Tuning a minibinder against a four-helix bundle

The target is a four-helix bundle protein from unclassified Betaproteobacteria. Its binding site lies mainly on the first and last helices, where charged side chains flank nonpolar ones.

Target: MAAPTTHRDVVAWQEAMALVEAVYRDTARFPRHETFALRAQIRQAALCVPSRLAEGATRGTVGELLAFLAMSCGSLAALETQLEIAMRLGYLEPHAGAVIRTRRLGMLVATLRHSLASEESGNNGDERW

Starting 63-residue minibinder: PTRAERGIEIMRRAVAMYRRNGDDSSANLVQFILDTPRLARLYKRAPASPDYDLDRFERVMLA

This is the structural model for those sequences.
């Protein structure tokens, strides 16, 4: 396989799309005064996750892919923070699907990012392990 | 059991749970990692940070 990172992005992108759906579902009943405030911020951060993964999937180098994975990690961290704010304000339950999926995907994308960075270093020197 | 074996066990349990719940996109992503042995062994080298703590990993993945 000449581009091993491409199929990884497709699978992660599919989960990112499910995350966006969960975020829209779980923020639908936020108070109306949040429509253009916290709700909009949360939804924007959620949309960035699959967008950055898709953008990375179209790039030709592992270095570019890693940059978009890093941006996805950043968006997931922002989303997690904003969902925590929503929980503290009483808008979300701690076990809401959006919260669970954000934490999960954040860990899994970080795992993918670290794995690809290690492969790009290219060395199986056992001393680095 | 080793860290790698425990990490694989957590991921295997997570896939089973996600499939039972109909969450195939999450299951497919974790299964992709399991099907790539070098990726699944990353927990052997996981940094000593709270974000890579296997107890936390288990709580998040199986929440």

All structures and binding changes here are computed, and none is confirmed by measurement. Substitutions are always in the binder, and the starting design is the first lead.

Problem. Binder Val30 rests on target Leu108, Thr36 has no stable contact, and Arg45 grazes target Ser118. What does p.Val30Thr + p.Thr36Gln + p.Arg45Ile do?

Solution. It is computed to be neutral, so the lead stays. Thr30, similar to valine in shape, still meets Leu108, while the other two only brush the target.

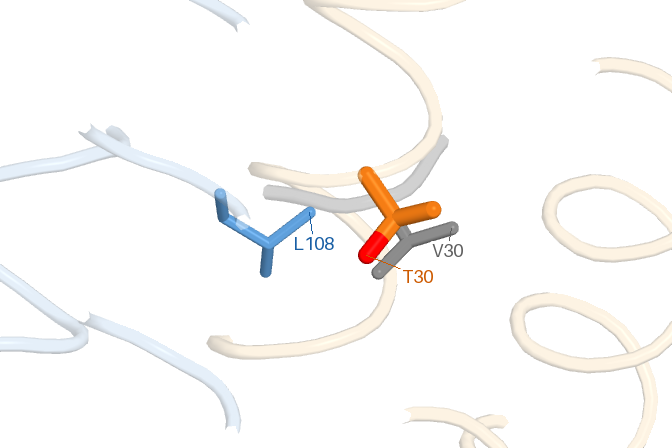
p.Val30Thr beside target Leu108, with the old side chain gray, the new orange and target residues blue. Each close-up shows one of several predicted models, with close polar atoms joined by dashes; the description keeps to bonds found in a majority of the models.

Problem. Binder Ser25 hydrogen-bonds to target Glu15, and Leu29 nestles against target Val11, Ala12, Glu15 and Leu108. How does p.Ser25Trp + p.Leu29Lys fare?

Solution. It is expected to reduce affinity greatly, and no reliable complex emerges. Tryptophan may crowd Glu15, or lysine may bury a charge.

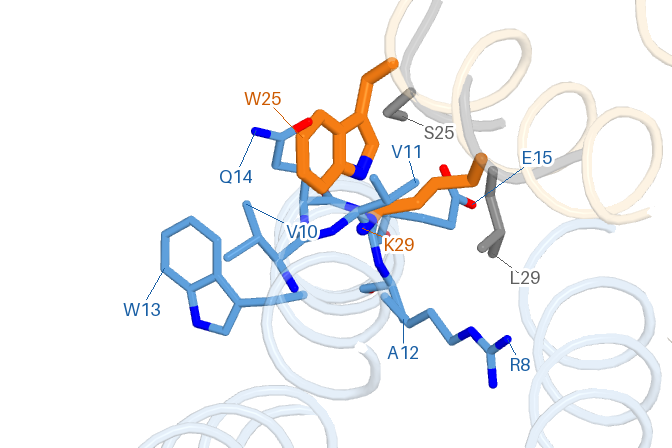
p.Ser25Trp + p.Leu29Lys overlaid on the lead's pose, near target Val11, Ala12 and Glu15.

Problem. Binder Asp23 forms salt bridges with target Arg101 and Arg104. What follows from p.Asp23Met + p.Leu29His, which also alters the leucine against target Val11?

Solution. The pair is computed to be strongly unfavorable, leaving placement uncertain. Methionine cannot balance the arginines, and histidine may suit the largely nonpolar patch poorly.

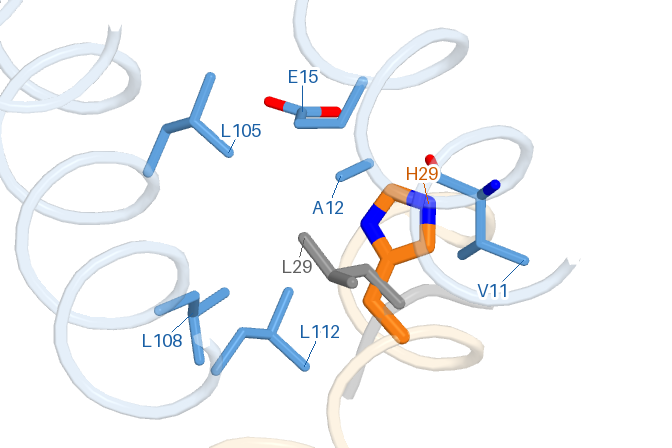
p.Leu29His overlaid on the lead's pose, near target Val11, Glu15 and Leu108.

Problem. Binder Tyr18 leans on target Arg104, and Ile33 skims target Leu108 and Leu112. What about p.Tyr18His + p.Ile33Leu?

Solution. This is expected to reduce affinity sharply, with no dependable pose. The smaller ring may cover Arg104 less well, though Leu33 could also contribute.

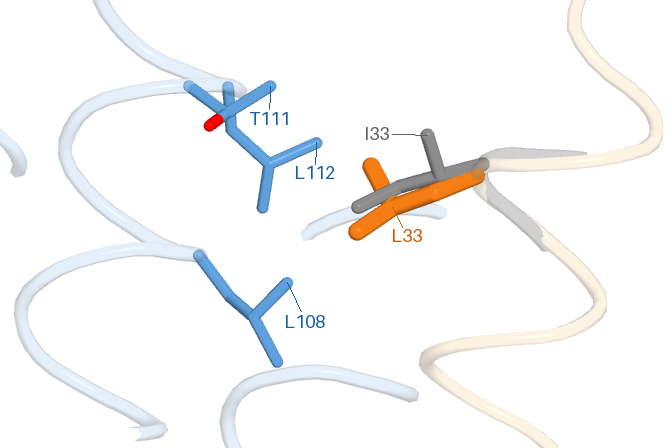
p.Ile33Leu overlaid on the lead's pose, near target Leu108 and Leu112.

Problem. Binder Leu29 covers the patch around target Val11, and Arg45 lies by target Ser118. What is the effect of p.Leu29Pro + p.Arg45Glu?

Solution. It is computed to be favorable and becomes the current lead. Pro29 keeps only Val11, and Glu45 approaches the like-charged target Glu119, so neither explains the gain directly. The binder shifts, however: Ser25 trades target Glu15 for Arg101, Arg41 pairs with Glu119, and Leu42 reaches target Leu112.

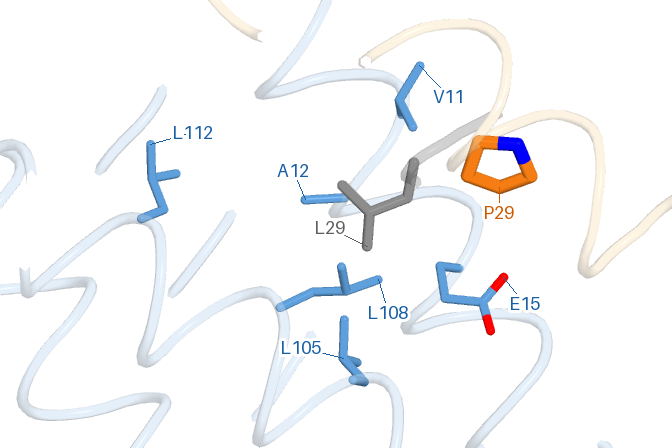
p.Leu29Pro near target Val11, Ala12, Glu15 and Leu108.

Problem. Binder Glu45 sits near target Glu119, and Ser49 grazes target His114. How does p.Glu45Arg + p.Ser49Asp compare?

Solution. The pair is expected to enhance affinity and is carried forward. Arg45 lies along target Ser115 and Ser118, and Asp49 hydrogen-bonds to His114. That bond and relief of charge repulsion plausibly outweigh binder Arg41's lost salt bridge.

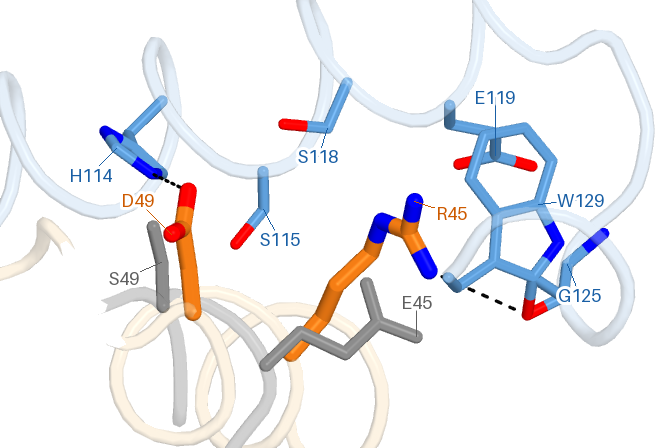
p.Glu45Arg + p.Ser49Asp near target His114, Ser115, Ser118 and Glu119.

Problem. Binder Phe32 touches target Val11, Leu42 fits against target Leu112, Ser115 and Leu116, and Tyr43 spans target Leu108, Thr111 and Leu112, hydrogen-bonding to Leu108's backbone. What does p.Phe32Tyr + p.Leu42Phe + p.Tyr43Thr do?

Solution. It is computed to be highly unfavorable, without a credible docking. Threonine probably lacks tyrosine's reach, and Phe42 may be too bulky.

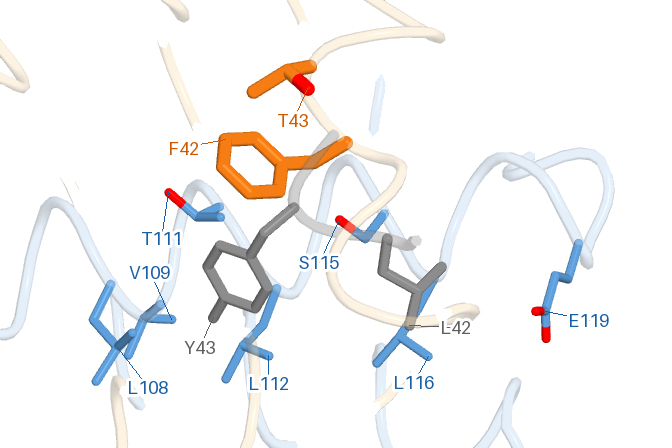
p.Leu42Phe + p.Tyr43Thr near target Leu108, Thr111, Leu112 and Leu116.

Problem. Binder Tyr18 and Ser25 hydrogen-bond to target Arg104 and Arg101 respectively, while Phe32 meets target Val11. What comes of p.Tyr18Phe + p.Ser25Ala + p.Phe32Leu?

Solution. The set is expected to reduce affinity severely, and the pose becomes unreliable. Removing the hydroxyls that engage the arginines is a likely cause.

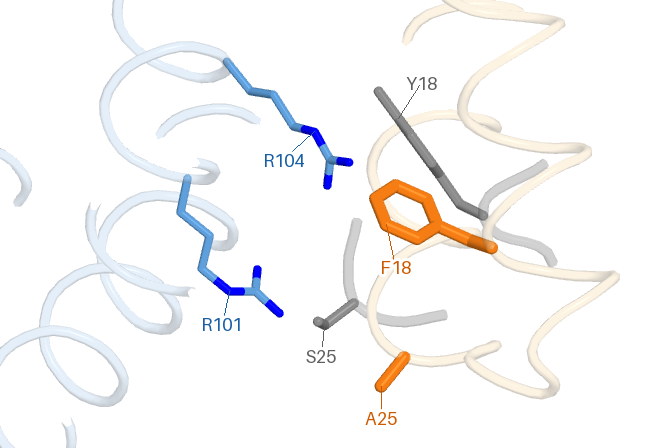
p.Tyr18Phe + p.Ser25Ala overlaid on the lead's pose, near target Arg101 and Arg104.

Problem. Binder Tyr18 engages target Arg104, Ile33 brushes target Leu108, and Ala46 sits against target His114 and Ser115. How does p.Tyr18Arg + p.Ile33Met + p.Ala46Gly fare?

Solution. It is computed to be very unfavorable, with no trustworthy complex. Arg18 may repel Arg104, and glycine may loosen the binder's third helix.

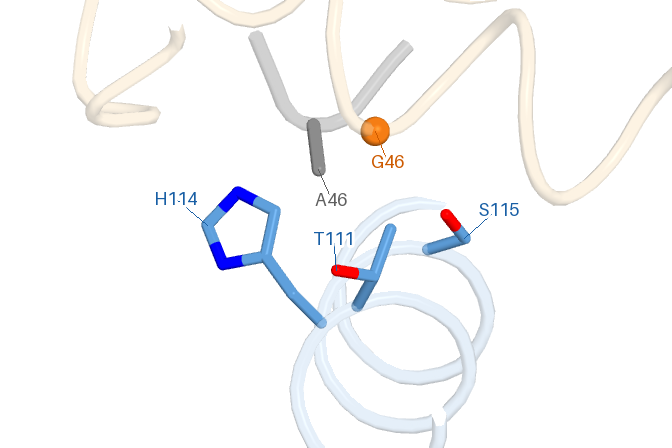
p.Ala46Gly near target Thr111, His114 and Ser115.

Problem. Binder Ile33 skims target Leu108, Arg38 has no lasting partner, and Asp49 bonds to target His114. What about p.Ile33Asn + p.Arg38Lys + p.Asp49Phe?

Solution. This is expected to reduce affinity greatly, leaving the arrangement unresolved. Phenylalanine cannot keep the hydrogen bond, and asparagine may disturb nonpolar packing.

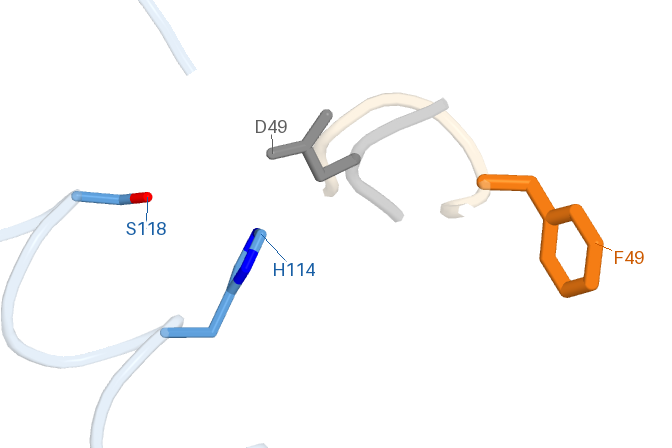
p.Asp49Phe overlaid on the lead's pose, near target His114 and Ser118.

Problem. Binder Thr2 has no stable contact, Phe32 touches target Val11, and Tyr52 lies on target Thr111 and His114, hydrogen-bonding to Thr111. What follows from p.Thr2Ser + p.Phe32His + p.Tyr52Phe?

Solution. The trio is computed to be favorable and takes the lead. Both new rings retain their packing, Ser2 stays free, and binder Leu42 gains target Trp129. The hydroxyl at 52 appears dispensable, but the contacts do not clearly explain the improvement.

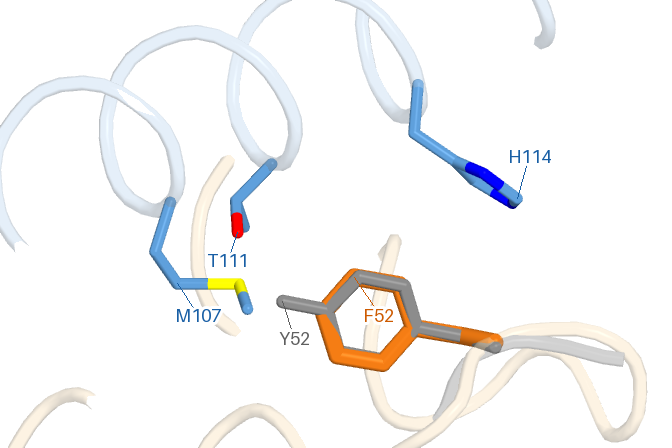
p.Tyr52Phe near target Met107, Thr111 and His114.

Problem. Binder Asp23 bridges target Arg101 and Arg104, and Arg56 rests on target Met107. What does p.Asp23Ala + p.Arg56Tyr do?

Solution. It is expected to reduce affinity sharply. Tyr56 still meets Met107, but Ala23 loses the salt bridges, and binder Tyr18, Ser25 and Ser26 each lose a hydrogen bond to those arginines. Asp23 probably organizes this network.

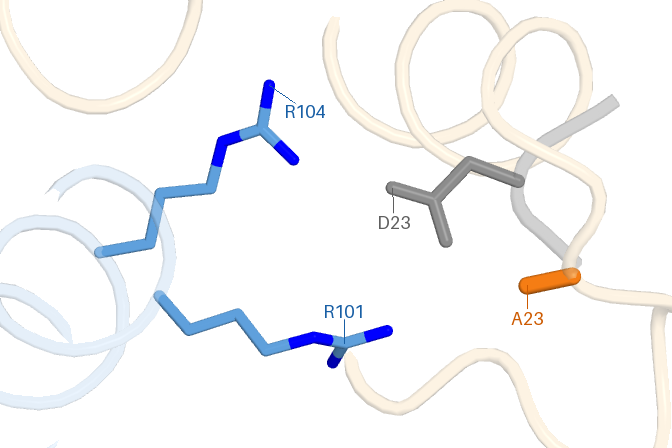
p.Asp23Ala near target Arg101 and Arg104.

Problem. Binder Arg41 has no steady partner, while Ala46 tucks against target Thr111, His114 and Ser115. How does p.Arg41Lys + p.Ala46Glu compare?

Solution. It is computed to be strongly unfavorable and yields no convincing pose. Glutamate is probably too large and charged for alanine's close fit.

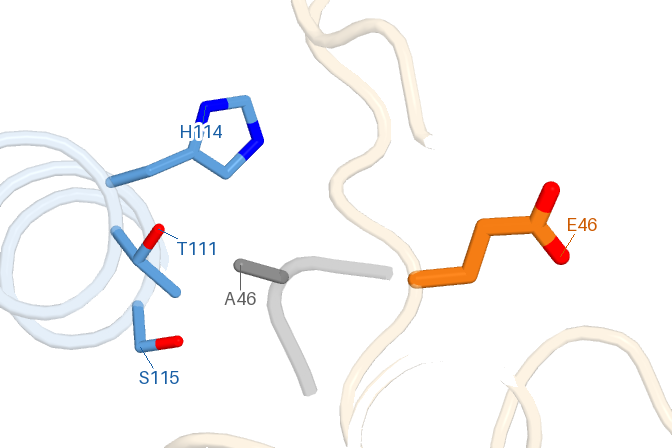
p.Ala46Glu overlaid on the lead's pose, near target Thr111, His114 and Ser115.

Problem. Binder Phe52 covers target Thr111 and His114, and Phe57 meets target Met107. What comes of p.Phe52Met + p.Phe57Met?

Solution. The candidate is expected to reduce affinity severely, with uncertain placement. Flexible methionines may be poor replacements for flat, rigid rings.

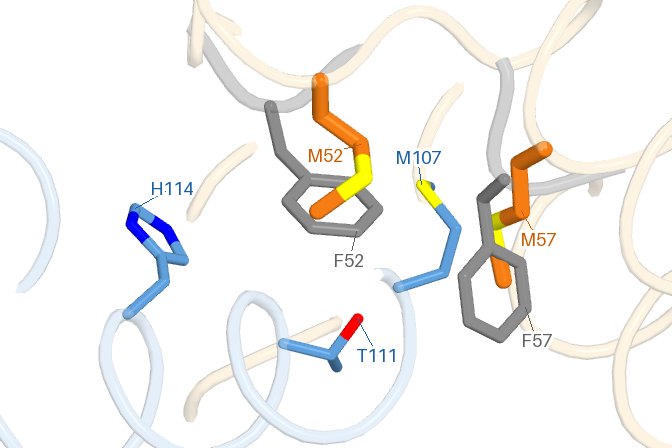
p.Phe52Met + p.Phe57Met near target Met107, Thr111 and His114.

Problem. Binder Val60 presses against target Arg103 and Met107, and Phe52 against target Thr111 and His114. What about p.Phe52Leu + p.Val60Asp?

Solution. This is computed to be highly unfavorable, lacking a reliable complex. Despite the nearby arginine, aspartate may be costly to bury by Met107, and leucine offers less surface than a ring.

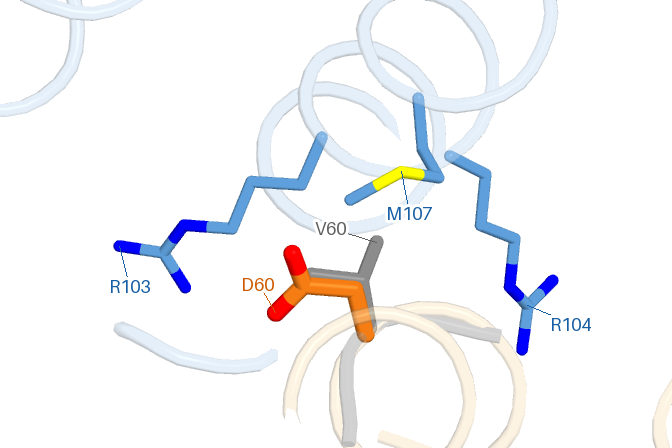
p.Val60Asp overlaid on the lead's pose, near target Arg103, Arg104 and Met107.

Problem. Binder Arg38 now lies on target Trp129 and hydrogen-bonds to its backbone, while Ala46 adjoins target Thr111, His114 and Ser115. How does p.Arg38Lys + p.Ala46Glu fare?

Solution. It is expected to reduce affinity greatly. Neither new residue holds a contact, and binder Phe52 loses His114. Glu46, shared with an earlier large loss, is the likelier cause.

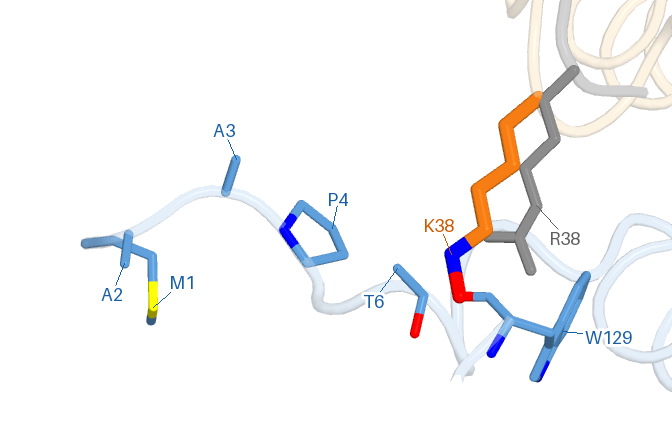
p.Arg38Lys near target Pro4, Thr6 and Trp129.

Problem. Binder Arg38 engages target Trp129, whereas Arg41 has no stable contact. What does p.Arg38Asp + p.Arg41Asn do?

Solution. It is computed to be unfavorable, though less drastically, and the lead stands. Neither replacement holds onto the target, suggesting that arginine's reach to Trp129 helps.

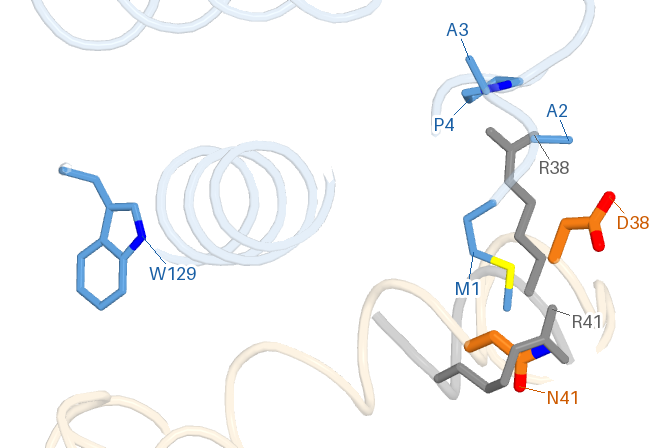
p.Arg38Asp + p.Arg41Asn near target Met1, Pro4 and Trp129.

Problem. Binder Pro29 only grazes target Val11 and Glu15, and Leu39 brushes Val11. What follows from p.Pro29Leu + p.Leu39Glu?

Solution. The pair is expected to enhance affinity and becomes the current lead. Leu29 again covers target Val11, Ala12, Glu15 and Leu108, binder Ser25 regains its bond to Glu15, and Glu39 forms a salt bridge with target Arg8. Fuller packing and charge pairing may both contribute.

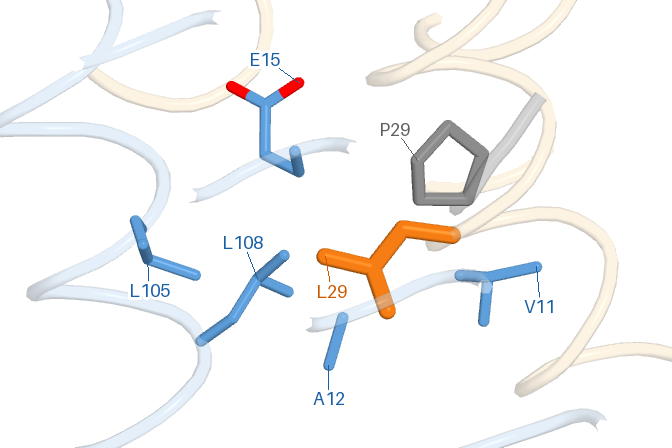
p.Pro29Leu near target Val11, Ala12, Glu15 and Leu108.

This candidate is the best overall, with a confidently modelled interface and far better predicted binding than the start. Positions 29 and 45 have reverted, leaving p.Thr2Ser + p.Phe32His + p.Leu39Glu + p.Ser49Asp + p.Tyr52Phe.

Final design: PSRAERGIEIMRRAVAMYRRNGDDSSANLVQHILDTPREARLYKRAPADPDFDLDRFERVMLA

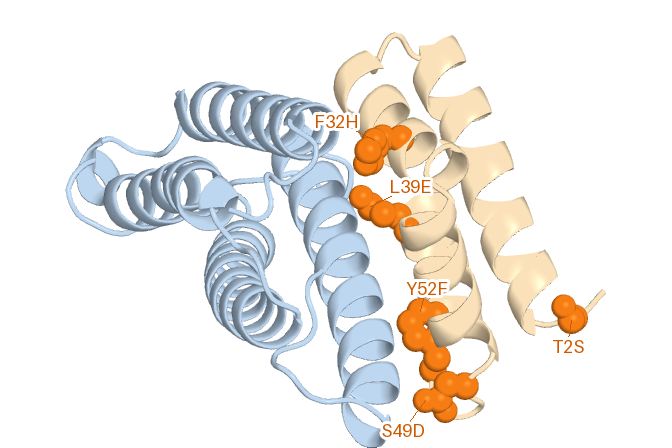
The final complex, with the target pale blue, the binder pale orange and side chains differing from the start as orange spheres.

Substitutions came in groups, so individual roles remain inferences. The predictions favor an acid at binder position 23 and hydroxyls at 18, 25 and 26, facing target Arg101, Arg104 and Glu15. They favor nonpolar packing from binder Leu29, Leu42, Val60 and Met61, with rings at 43, 52 and 57, over target Val11 and the stretch from Met107 to Leu116. Small Ala46 suits the close approach to target His114. Around the rim, binder Glu39, Arg45, Asp49 and Arg38 complement target Arg8, Glu119, His114 and Trp129 respectively. The predictions argue against removing the arginines' polar partners, replacing those rings with smaller or flexible side chains, and putting charge at binder positions 29, 46 or 60.